The target is an anti-sigma factor antagonist from Desulfovibrionaceae, and the binder is a 79-residue miniprotein.

Target sequence: MELSAQLSGTCLVATVGVSEVDHTVSDDFRDALLSRYERAGAVDLLLDLTQVAFMDSKAIGAMVSVRKAVAAKDGRMGLCGLHPHVAKIVRVVTLGAIFDVFADADQGLAQYR

Starting binder, the first template: DEEEEETDDDDMRDILRVIRSIDKIILILALRRRRNAGEDEEEARALREDARFLYNLAASFFKEYFDGDFDEFFELLRR

Here is the predicted structure of the unmutated complex.
């Protein structure tokens, strides 16, 4: 799974390098995110979904799995750059209750500073 | 004799809140299908697909935080 990550202070910014995250890659997506987060020693996590046009239910479940690990460290997890498909899911099922939502990573970094 | 962390309880409560919200939406979609029955098959199919997506989403959230059978849990929500 193409995933790049950069630590800014104690916040990891993880950029997903694929256009679709579905059930065929959701386990790799989860494992790659967790590995980067743990190895970085981060507290907060910003997931940059600017390139991601589609996610299925398993992919969103994988985000919740990562959120569980971040919450265990008293960290905050935010989603950035949502395309219309993902944004609709976030709005309809009220994922804003468990994820922060930002227009882009710069906005998220400013908030998590 | 294990102690539960307060943060784990808050997380489980938040996830249960989201699952309950998803269940309400599934019910709303079912009521819309009944009100539109027989007239707009394309809308009815879209509503069923949305409901299936939401069910699978709730199952995925449940699996992350709870041990047990999601189908049994989900049926309990409908009492």
């Amino acid at each position: 799974m193409e995933l790049s990550a950069q630590l800014s202070g104690t916040c990891l910014v993880a950029t997903v390098g694929v256009s679709e995250v579905d059930h065929t890659v959701s386990d790799d997506f989860r494992d790659a995110l967790l590995s980067r987060y743990e190895r970085a020693g981060a507290v907060d996590l910003l997931l940059d979904l600017t390139q991601v046009a589609f996610m299925d239910s398993k992919a969103i479940g994988a985000m919740v799995s990562v959120r569980k690990a971040v919450a265990a460290k008293d960290g905050r997890m935010g989603l950035c750059g949502l395309h219309p498909h993902v944004a609709k899911i976030v709005r309809v099922v009220t994922l804003g209750a468990i994820f922060d939502v930002f227009a882009d990573a710069d906005q998220g970094l400013a908030q998590y500073r | 004799d294990e102690e539960e962390e307060e943060t784990d309880d808050d997380d489980m409560r938040d996830i249960l809140r989201v699952i309950r919200s998803i269940d309400k939406i599934i019910l709303i979609l079912a009521l819309r299908r009944r009100r539109n029955a027989g007239e707009d098959e394309e809308e009815a199919r879209a509503l069923r697909e949305d409901a299936r997506f939401l069910y699978n989403l709730a199952a995925s959230f449940f699996k992350e935080y709870f041990d047990g059978d999601f189908d049994e849990f989900f049926e309990l929500l409908r009492r």

The structures and the binding outcomes below were all computed from models of the interface; none has been measured.

## Round 1: positions 25, 64 and 65

The swaps were I to Q at position 25, E to D at position 64 and Y to G at position 65. Together they were predicted to compromise affinity for the target, so the template stayed as it was. In the template, I25 on the binder's helix 1 packed against target V92 and V93. On helix 2, E64 hydrogen-bonded to target S65, its backbone also bonded to target K68, and Y65 lay against K68. The model gave no reliable placement for the new side chains. A likely reason is lost contact surface, since two of the three became smaller and Q is polar where I was greasy, but the trio can't be separated.

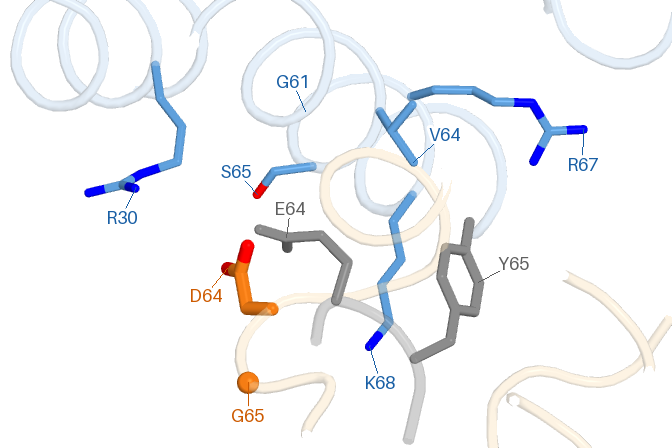
Binder swaps E64D and Y65G laid onto the earlier design's pose, with the old side chains gray, the new ones orange and target residues including S65, R67 and K68 blue. Here and below, any dashes link polar atoms that lie close in one sampled model; a bond that most other predictions lack is treated as absent in the text.

## Round 2: positions 7, 57 and 65

This round combined T to N at position 7, L to Y at position 57 and Y to W at position 65. Against the template, the prediction was worse, and the template was kept. T7, on helix 1, had only grazed target D74. L57, on helix 2, was more deeply involved, packing on target S57, I60 and V93, while Y65 covered K68. The variant's own contacts could not be modelled with confidence. Y at position 57 brings a polar hydroxyl and more bulk to a largely greasy patch, which may have hurt, though the other two swaps could share the blame.

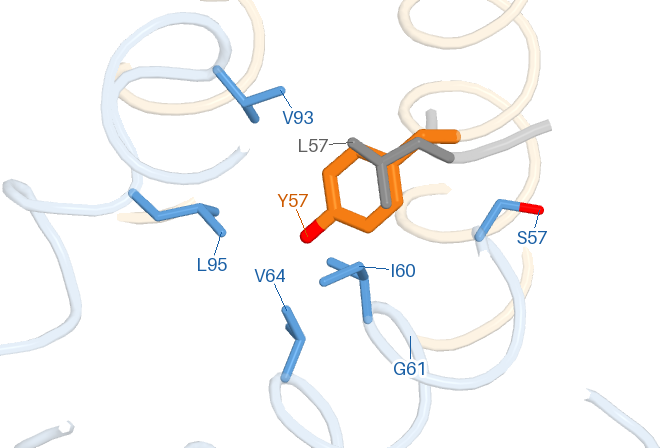
Binder swap L57Y beside target residues S57, I60, G61, V64, V93 and L95.

## Round 3: position 15

A single swap was made, I to F at position 15. In this variant the binder's hold on the target was predicted to be weaker, and the template did not change. I15 sits on helix 1, where it packed against target I98. Both side chains are greasy, so lost hydrophobicity is not the obvious explanation. F is larger, flat and aromatic, and may simply suit the spot less well. The new contacts were too uncertain to check this.

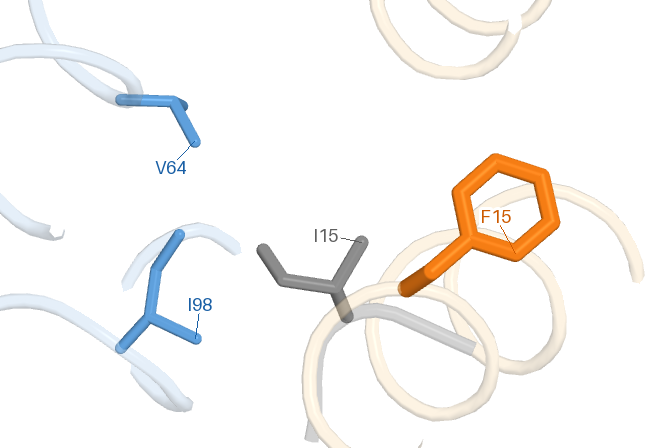
Binder swap I15F beside target residues V64 and I98.

## Round 4: positions 11, 57 and 65

Here D became E at position 11, L became I at position 57 and Y became S at position 65. The variant probably binds less strongly, according to the model, so it was set aside. D11, on helix 1, formed a salt bridge with target R67, and E would keep that negative charge on a longer side chain. I at position 57 would stay greasy but with a different shape. The sharpest change in character was at position 65, where a large aromatic ring gave way to a small polar group. That may have cost contact with K68, but without a trustworthy pose no single swap can be held responsible.

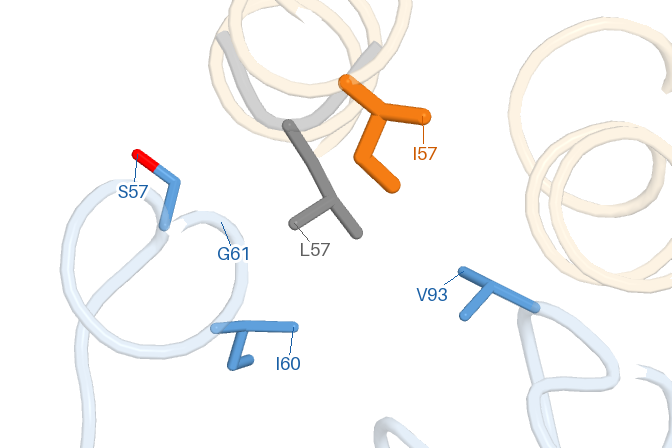
Binder swap L57I laid onto the earlier design's pose, beside target residues S57, I60, G61 and V93.

## Round 5: position 53

The only swap was F to Q at position 53. Modeling suggested that the binder lost a great deal of affinity for the target, and the template was retained. F53, on helix 2, packed on target D56, S57 and I89. Q is polar and has no aromatic ring, so it probably could not replace the greasy contact with I89. Its actual position remained unclear in the model, but because this swap was made alone, the large predicted loss belongs to it.

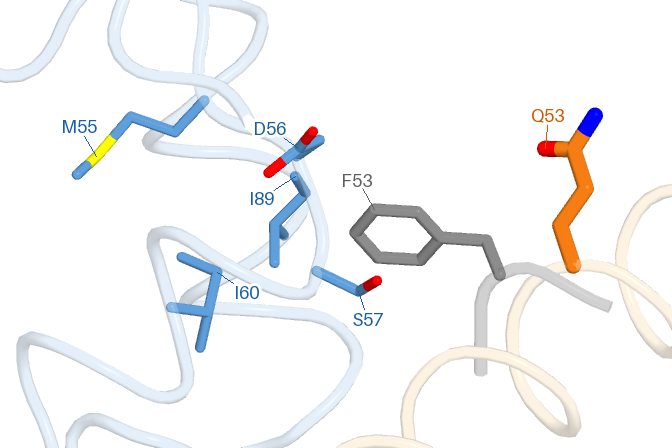
Binder swap F53Q beside target residues M55, D56, S57, I60 and I89.

## Round 6: positions 11 and 21

Two helix 1 swaps were paired: D to A at position 11 and S to Y at position 21. They were predicted to compromise affinity severely, leaving the template in place. In the template, D11 made a salt bridge to target R67, while the small S21 only brushed target V93 and T94. A has no charge to offer R67, which probably contributed. Y is also far bulkier than S, and with no dependable pose the two effects cannot be pulled apart.

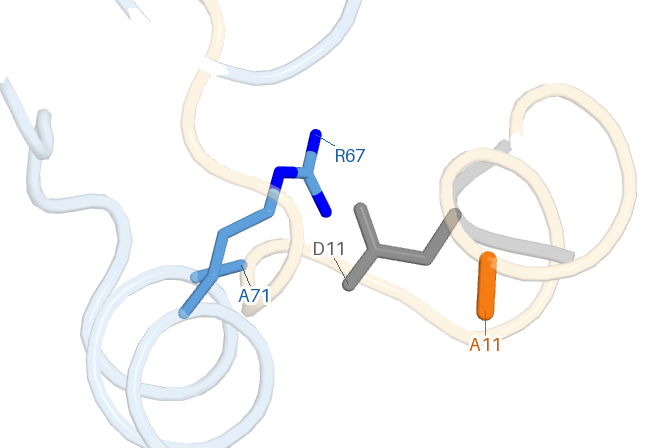
Binder swap D11A laid onto the earlier design's pose, beside target residues R67 and A71.

## Round 7: positions 14, 54 and 61

The swaps were D to S at position 14, L to N at position 54 and F to Y at position 61. Compared with the template, this variant was predicted to be worse, and it was not carried forward. D14, on helix 1, was a second salt-bridge partner for target R67. On helix 2, L54 lightly touched V93, and F61 packed on I60, G61, V64 and L95. All three swaps made the binder's side chain less suited to its old contact, by removing charge or adding polarity. That fits the result, but the modelled contacts were too uncertain to rank them.

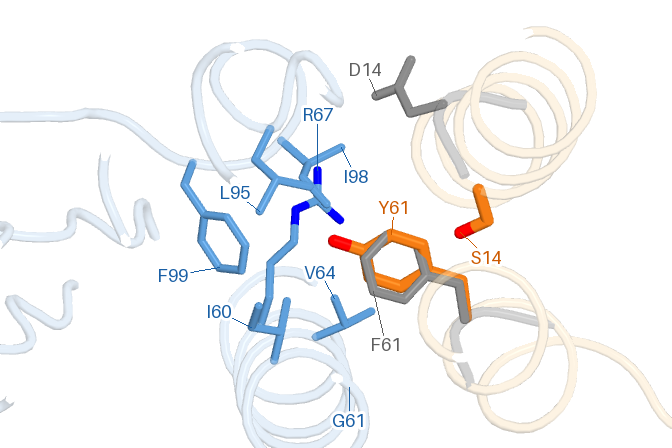
Binder swaps F61Y and D14S laid onto the earlier design's pose, with target residues including I60, V64, R67, L95 and I98.

## Round 8: position 53

Position 53 was tested again, this time alone with F to Y. In this variant the binder's hold on the target was predicted to be much weaker, so F53 stayed. Y keeps the aromatic ring that Q lacked and adds one hydroxyl. Since both swaps were predicted to be very costly, a ring alone does not seem to be enough here; the added polarity may be poorly tolerated near D56, S57 and I89. The model did not settle on a clear arrangement for Y53.

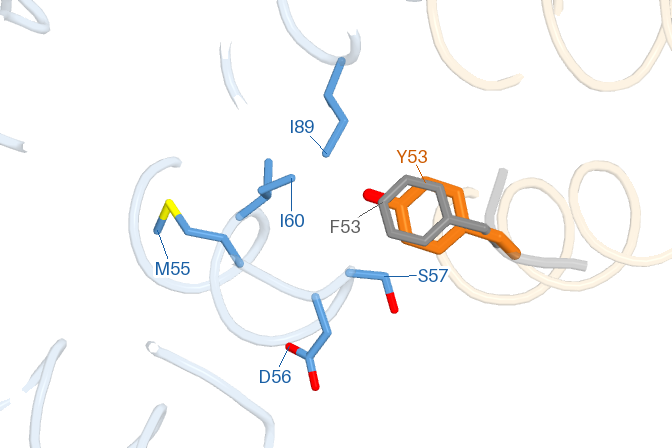
Binder swap F53Y laid onto the earlier design's pose, beside target residues M55, D56, S57, I60 and I89.

## Round 9: positions 14, 31 and 56

This round joined D to K at position 14, L to R at position 31 and N to G at position 56. The variant probably binds about as strongly, by prediction, and the template was left unchanged. K14 lost the salt bridge and placed a positive charge near target R67, but it also packed on I98. That new contact may have offset the charge clash. Position 31 on helix 1 had no steady target contact before or after, and position 56 on helix 2 only skimmed target S57 in both cases.

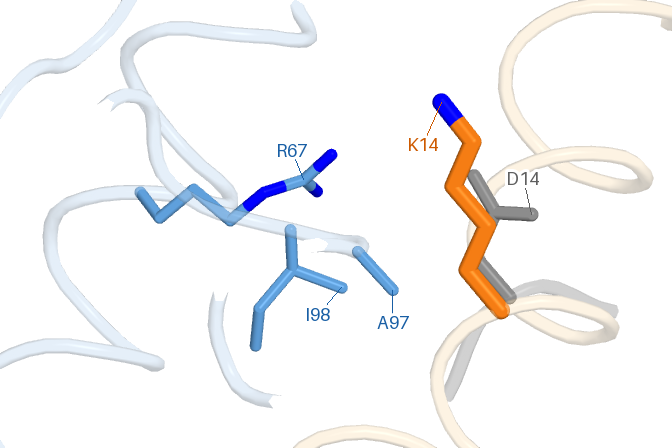
Binder swap D14K beside target residues R67, A97 and I98.

## Round 10: positions 22 and 25

Both swaps enlarged greasy side chains on helix 1: I to W at position 22 and I to F at position 25. Modeling suggested that the binder lost affinity for the target, so the template held. I22 had packed on target V93, and I25 on V92 and V93. The new residues are still largely hydrophobic, so size is the likelier problem: two bulky aromatics may have crowded this stretch of valines. No confident contacts were available to test that idea or to divide the effect.

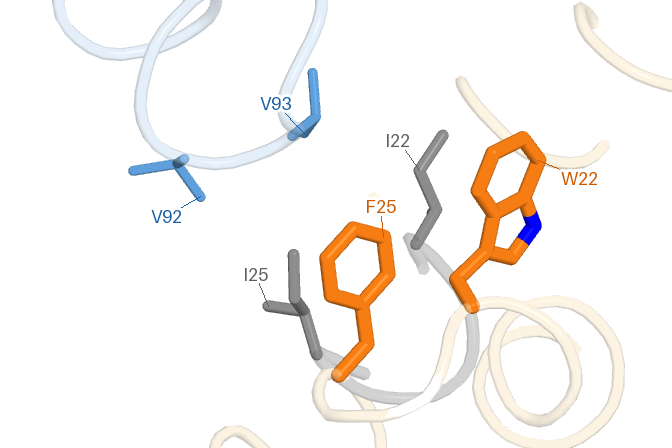
Binder swaps I25F and I22W laid onto the earlier design's pose, beside target residues V92 and V93.

## Round 11: position 64

E became I at position 64, with nothing else altered. The swap was predicted to boost affinity for the target, and the variant became the new template. E64 had hydrogen-bonded to target S65 and packed on it. I64 gave up that bond but packed on G61, V64 and S65, while the backbone bond to K68 remained. The gain probably came from a greasy side chain meeting V64, a better match than a charged one.

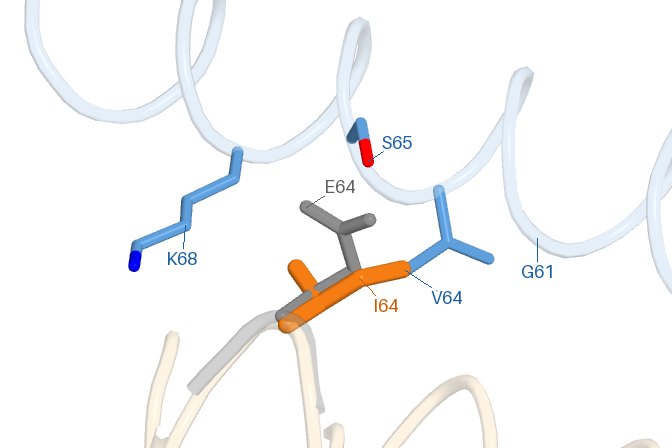
Binder swap E64I beside target residues G61, V64, S65 and K68.

## Round 12: positions 17 and 25

Starting from the I64 design, R became T at position 17 and I became R at position 25. Against that template, the prediction was better, and both swaps were carried forward. T17, on helix 1, packed on target A97, which R17 had barely reached. R25 still packed on V92, as I25 had in this template. Elsewhere, I15 and V18 gained contacts with I98, and V18 also reached L95, while L57 and F61 lost some of theirs. The smaller T may have let helix 1 sit better, but the two swaps were not tested apart.

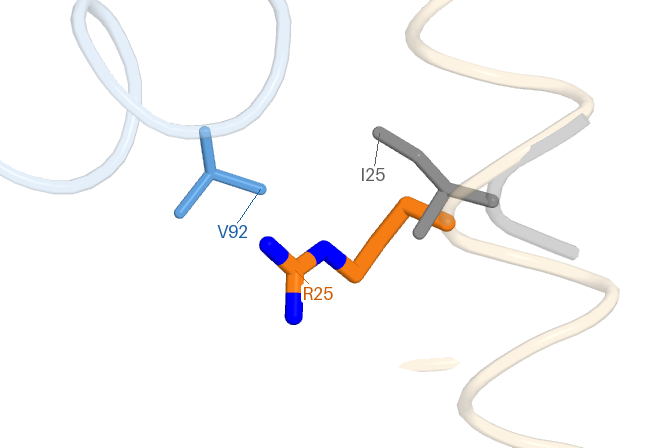
Binder swap I25R beside target residue V92.

## Round 13: positions 51, 60 and 75

The swaps were A to I at position 51, S to E at position 60 and E to R at position 75. In this variant the binder's hold on the target was predicted to be stronger, and it became the template. S60, on helix 2, had only grazed target S57 and G61. E60 packed on K58 and G61 and formed a salt bridge with K58. That pairing of opposite charges is a plausible source of the gain, even though the binder's K63 now sat near K58 with a like charge. Positions 51 and 75 made no steady target contact, so any contribution from them is not visible at the interface.

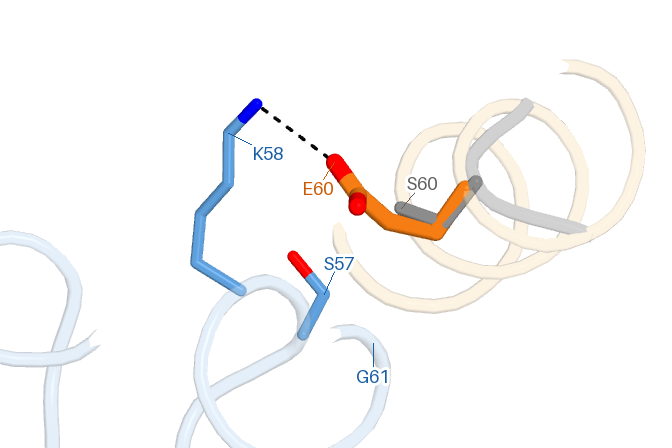
Binder swap S60E beside target residues S57, K58 and G61.

## Round 14: positions 17, 54 and 60

T became G at position 17, L became A at position 54 and E became I at position 60. The variant probably binds less strongly, the model indicated, and the template was kept. G17 lost its packing on target A97, and A54 lost its light touch on V93. I60 still packed on S57, K58 and G61 but could no longer pair with the charge on K58. Each loss could matter, and this round does not show which did.

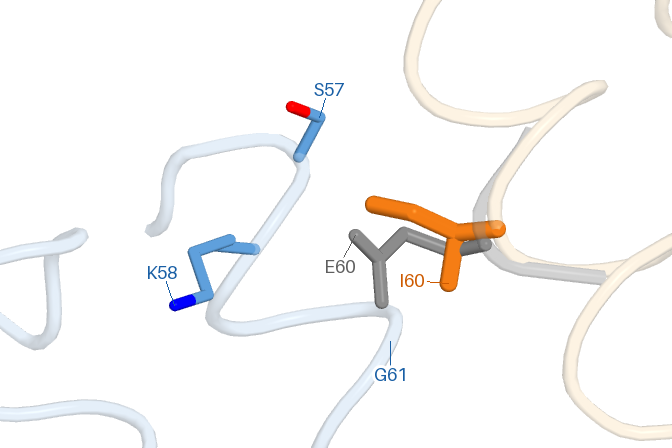
Binder swap E60I beside target residues S57, K58 and G61.

## Round 15: position 54

Position 54 was then changed alone, from L to N. Modeling suggested that the binder lost affinity for the target, so L54 stayed. The contacts explain little: both L54 and N54 only lightly touched target V93, and D14 and F61 even gained contacts, with A97 and L95. One possibility is that a polar N is a poorer neighbor for V93 than a greasy L.

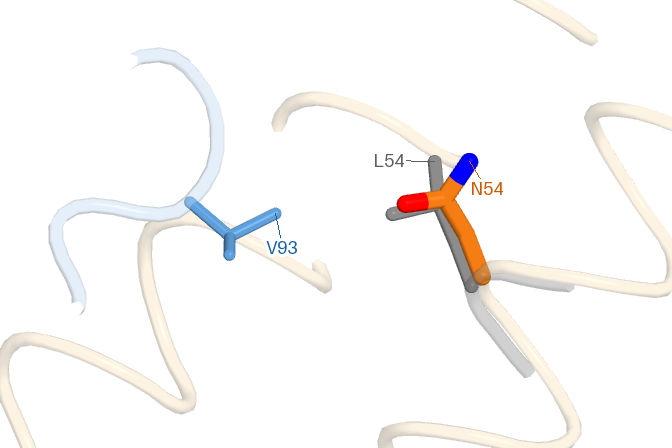
Binder swap L54N beside target residue V93.

## Round 16: positions 25, 56 and 65

This round combined R to K at position 25, N to L at position 56 and Y to E at position 65. It was predicted to compromise affinity badly, and the template did not move. R25 had packed on target V92, N56 had just reached S57, and Y65 had packed on V64 and K68. K keeps the positive charge at position 25, so the more drastic change was at position 65, where E has no ring to cover V64. That is only a suspicion, as the model offered no clear pose.

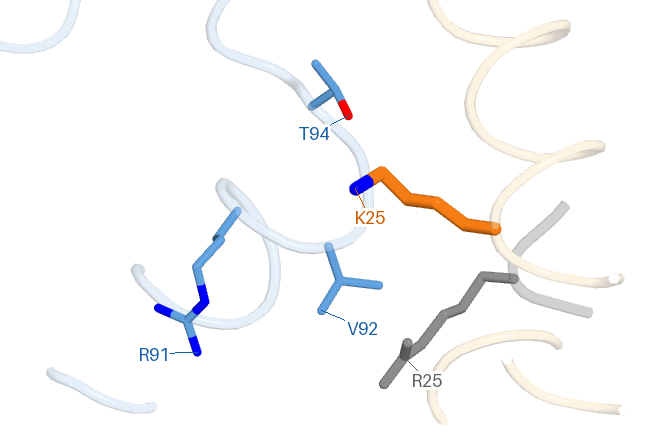
Binder swap R25K beside target residues R91, V92 and T94.

## Round 17: positions 25, 53 and 65

The swaps were R to F at position 25, F to V at position 53 and Y to W at position 65. Against the template, the prediction was far worse, and the variant was dropped. F53 had packed on target D56, S57 and I89, and V is greasy but much smaller, so it probably filled less of that space. The swaps at positions 25 and 65 may also have contributed, and the variant's contacts were not resolved.

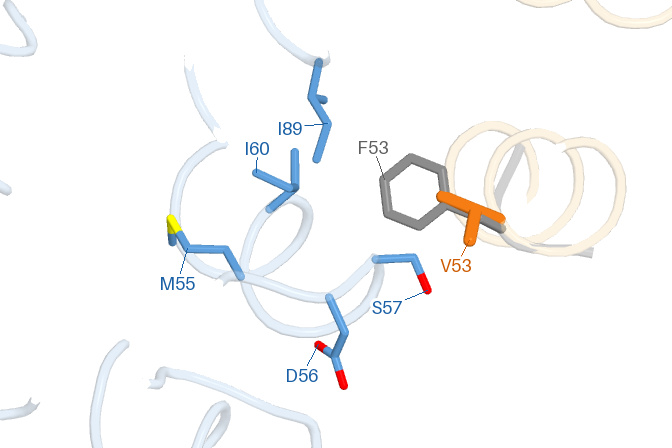
Binder swap F53V beside target residues M55, D56, S57, I60 and I89.

## What this target wants from a binder

The best design overall was the template from round 13, predicted to bind far better than the starting binder. It carries R17T, I25R, A51I, S60E, E64I and E75R.

Final binder: DEEEEETDDDDMRDILTVIRSIDKRILILALRRRRNAGEDEEEARALREDIRFLYNLAAEFFKIYFDGDFDEFFRLLRR

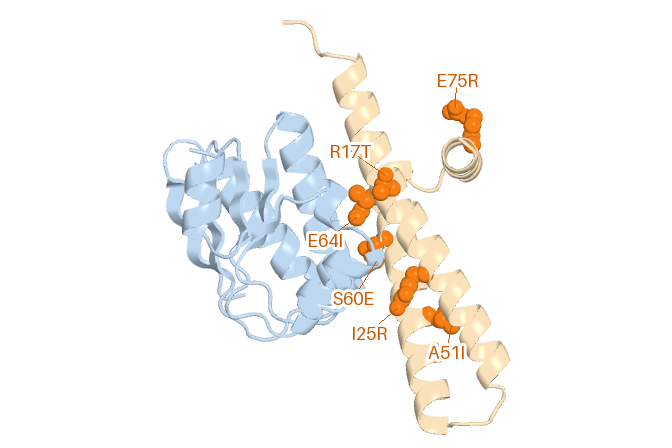
The whole final complex, with the target pale blue, the binder pale orange and the side chains that differ from the start shown as orange spheres.

The predictions favor a greasy core with charges placed around it. F53 is the clearest requirement: Q and Y each looked very costly alone, and V fared no better in company. I15 was preferred over F, and L54 over N, in single swaps. At position 64, I was favored over E, in keeping with the nearby target V64.

Other lessons are less certain because swaps came together. L57, F61 and Y65 are best left alone, since every variant that changed them was predicted to be worse. T17 and R25 arrived as a pair, and later changes at either position came only in losing combinations. E60 suits target K58, where a negative charge can form a salt bridge. D11 is worth keeping opposite R67, while D14 seems more negotiable, as K was tolerated there in a mixed variant.

What to avoid, on these predictions, is polarity at position 53, and extra aromatic bulk at position 15 and probably along the helix 1 face that meets V92 and V93.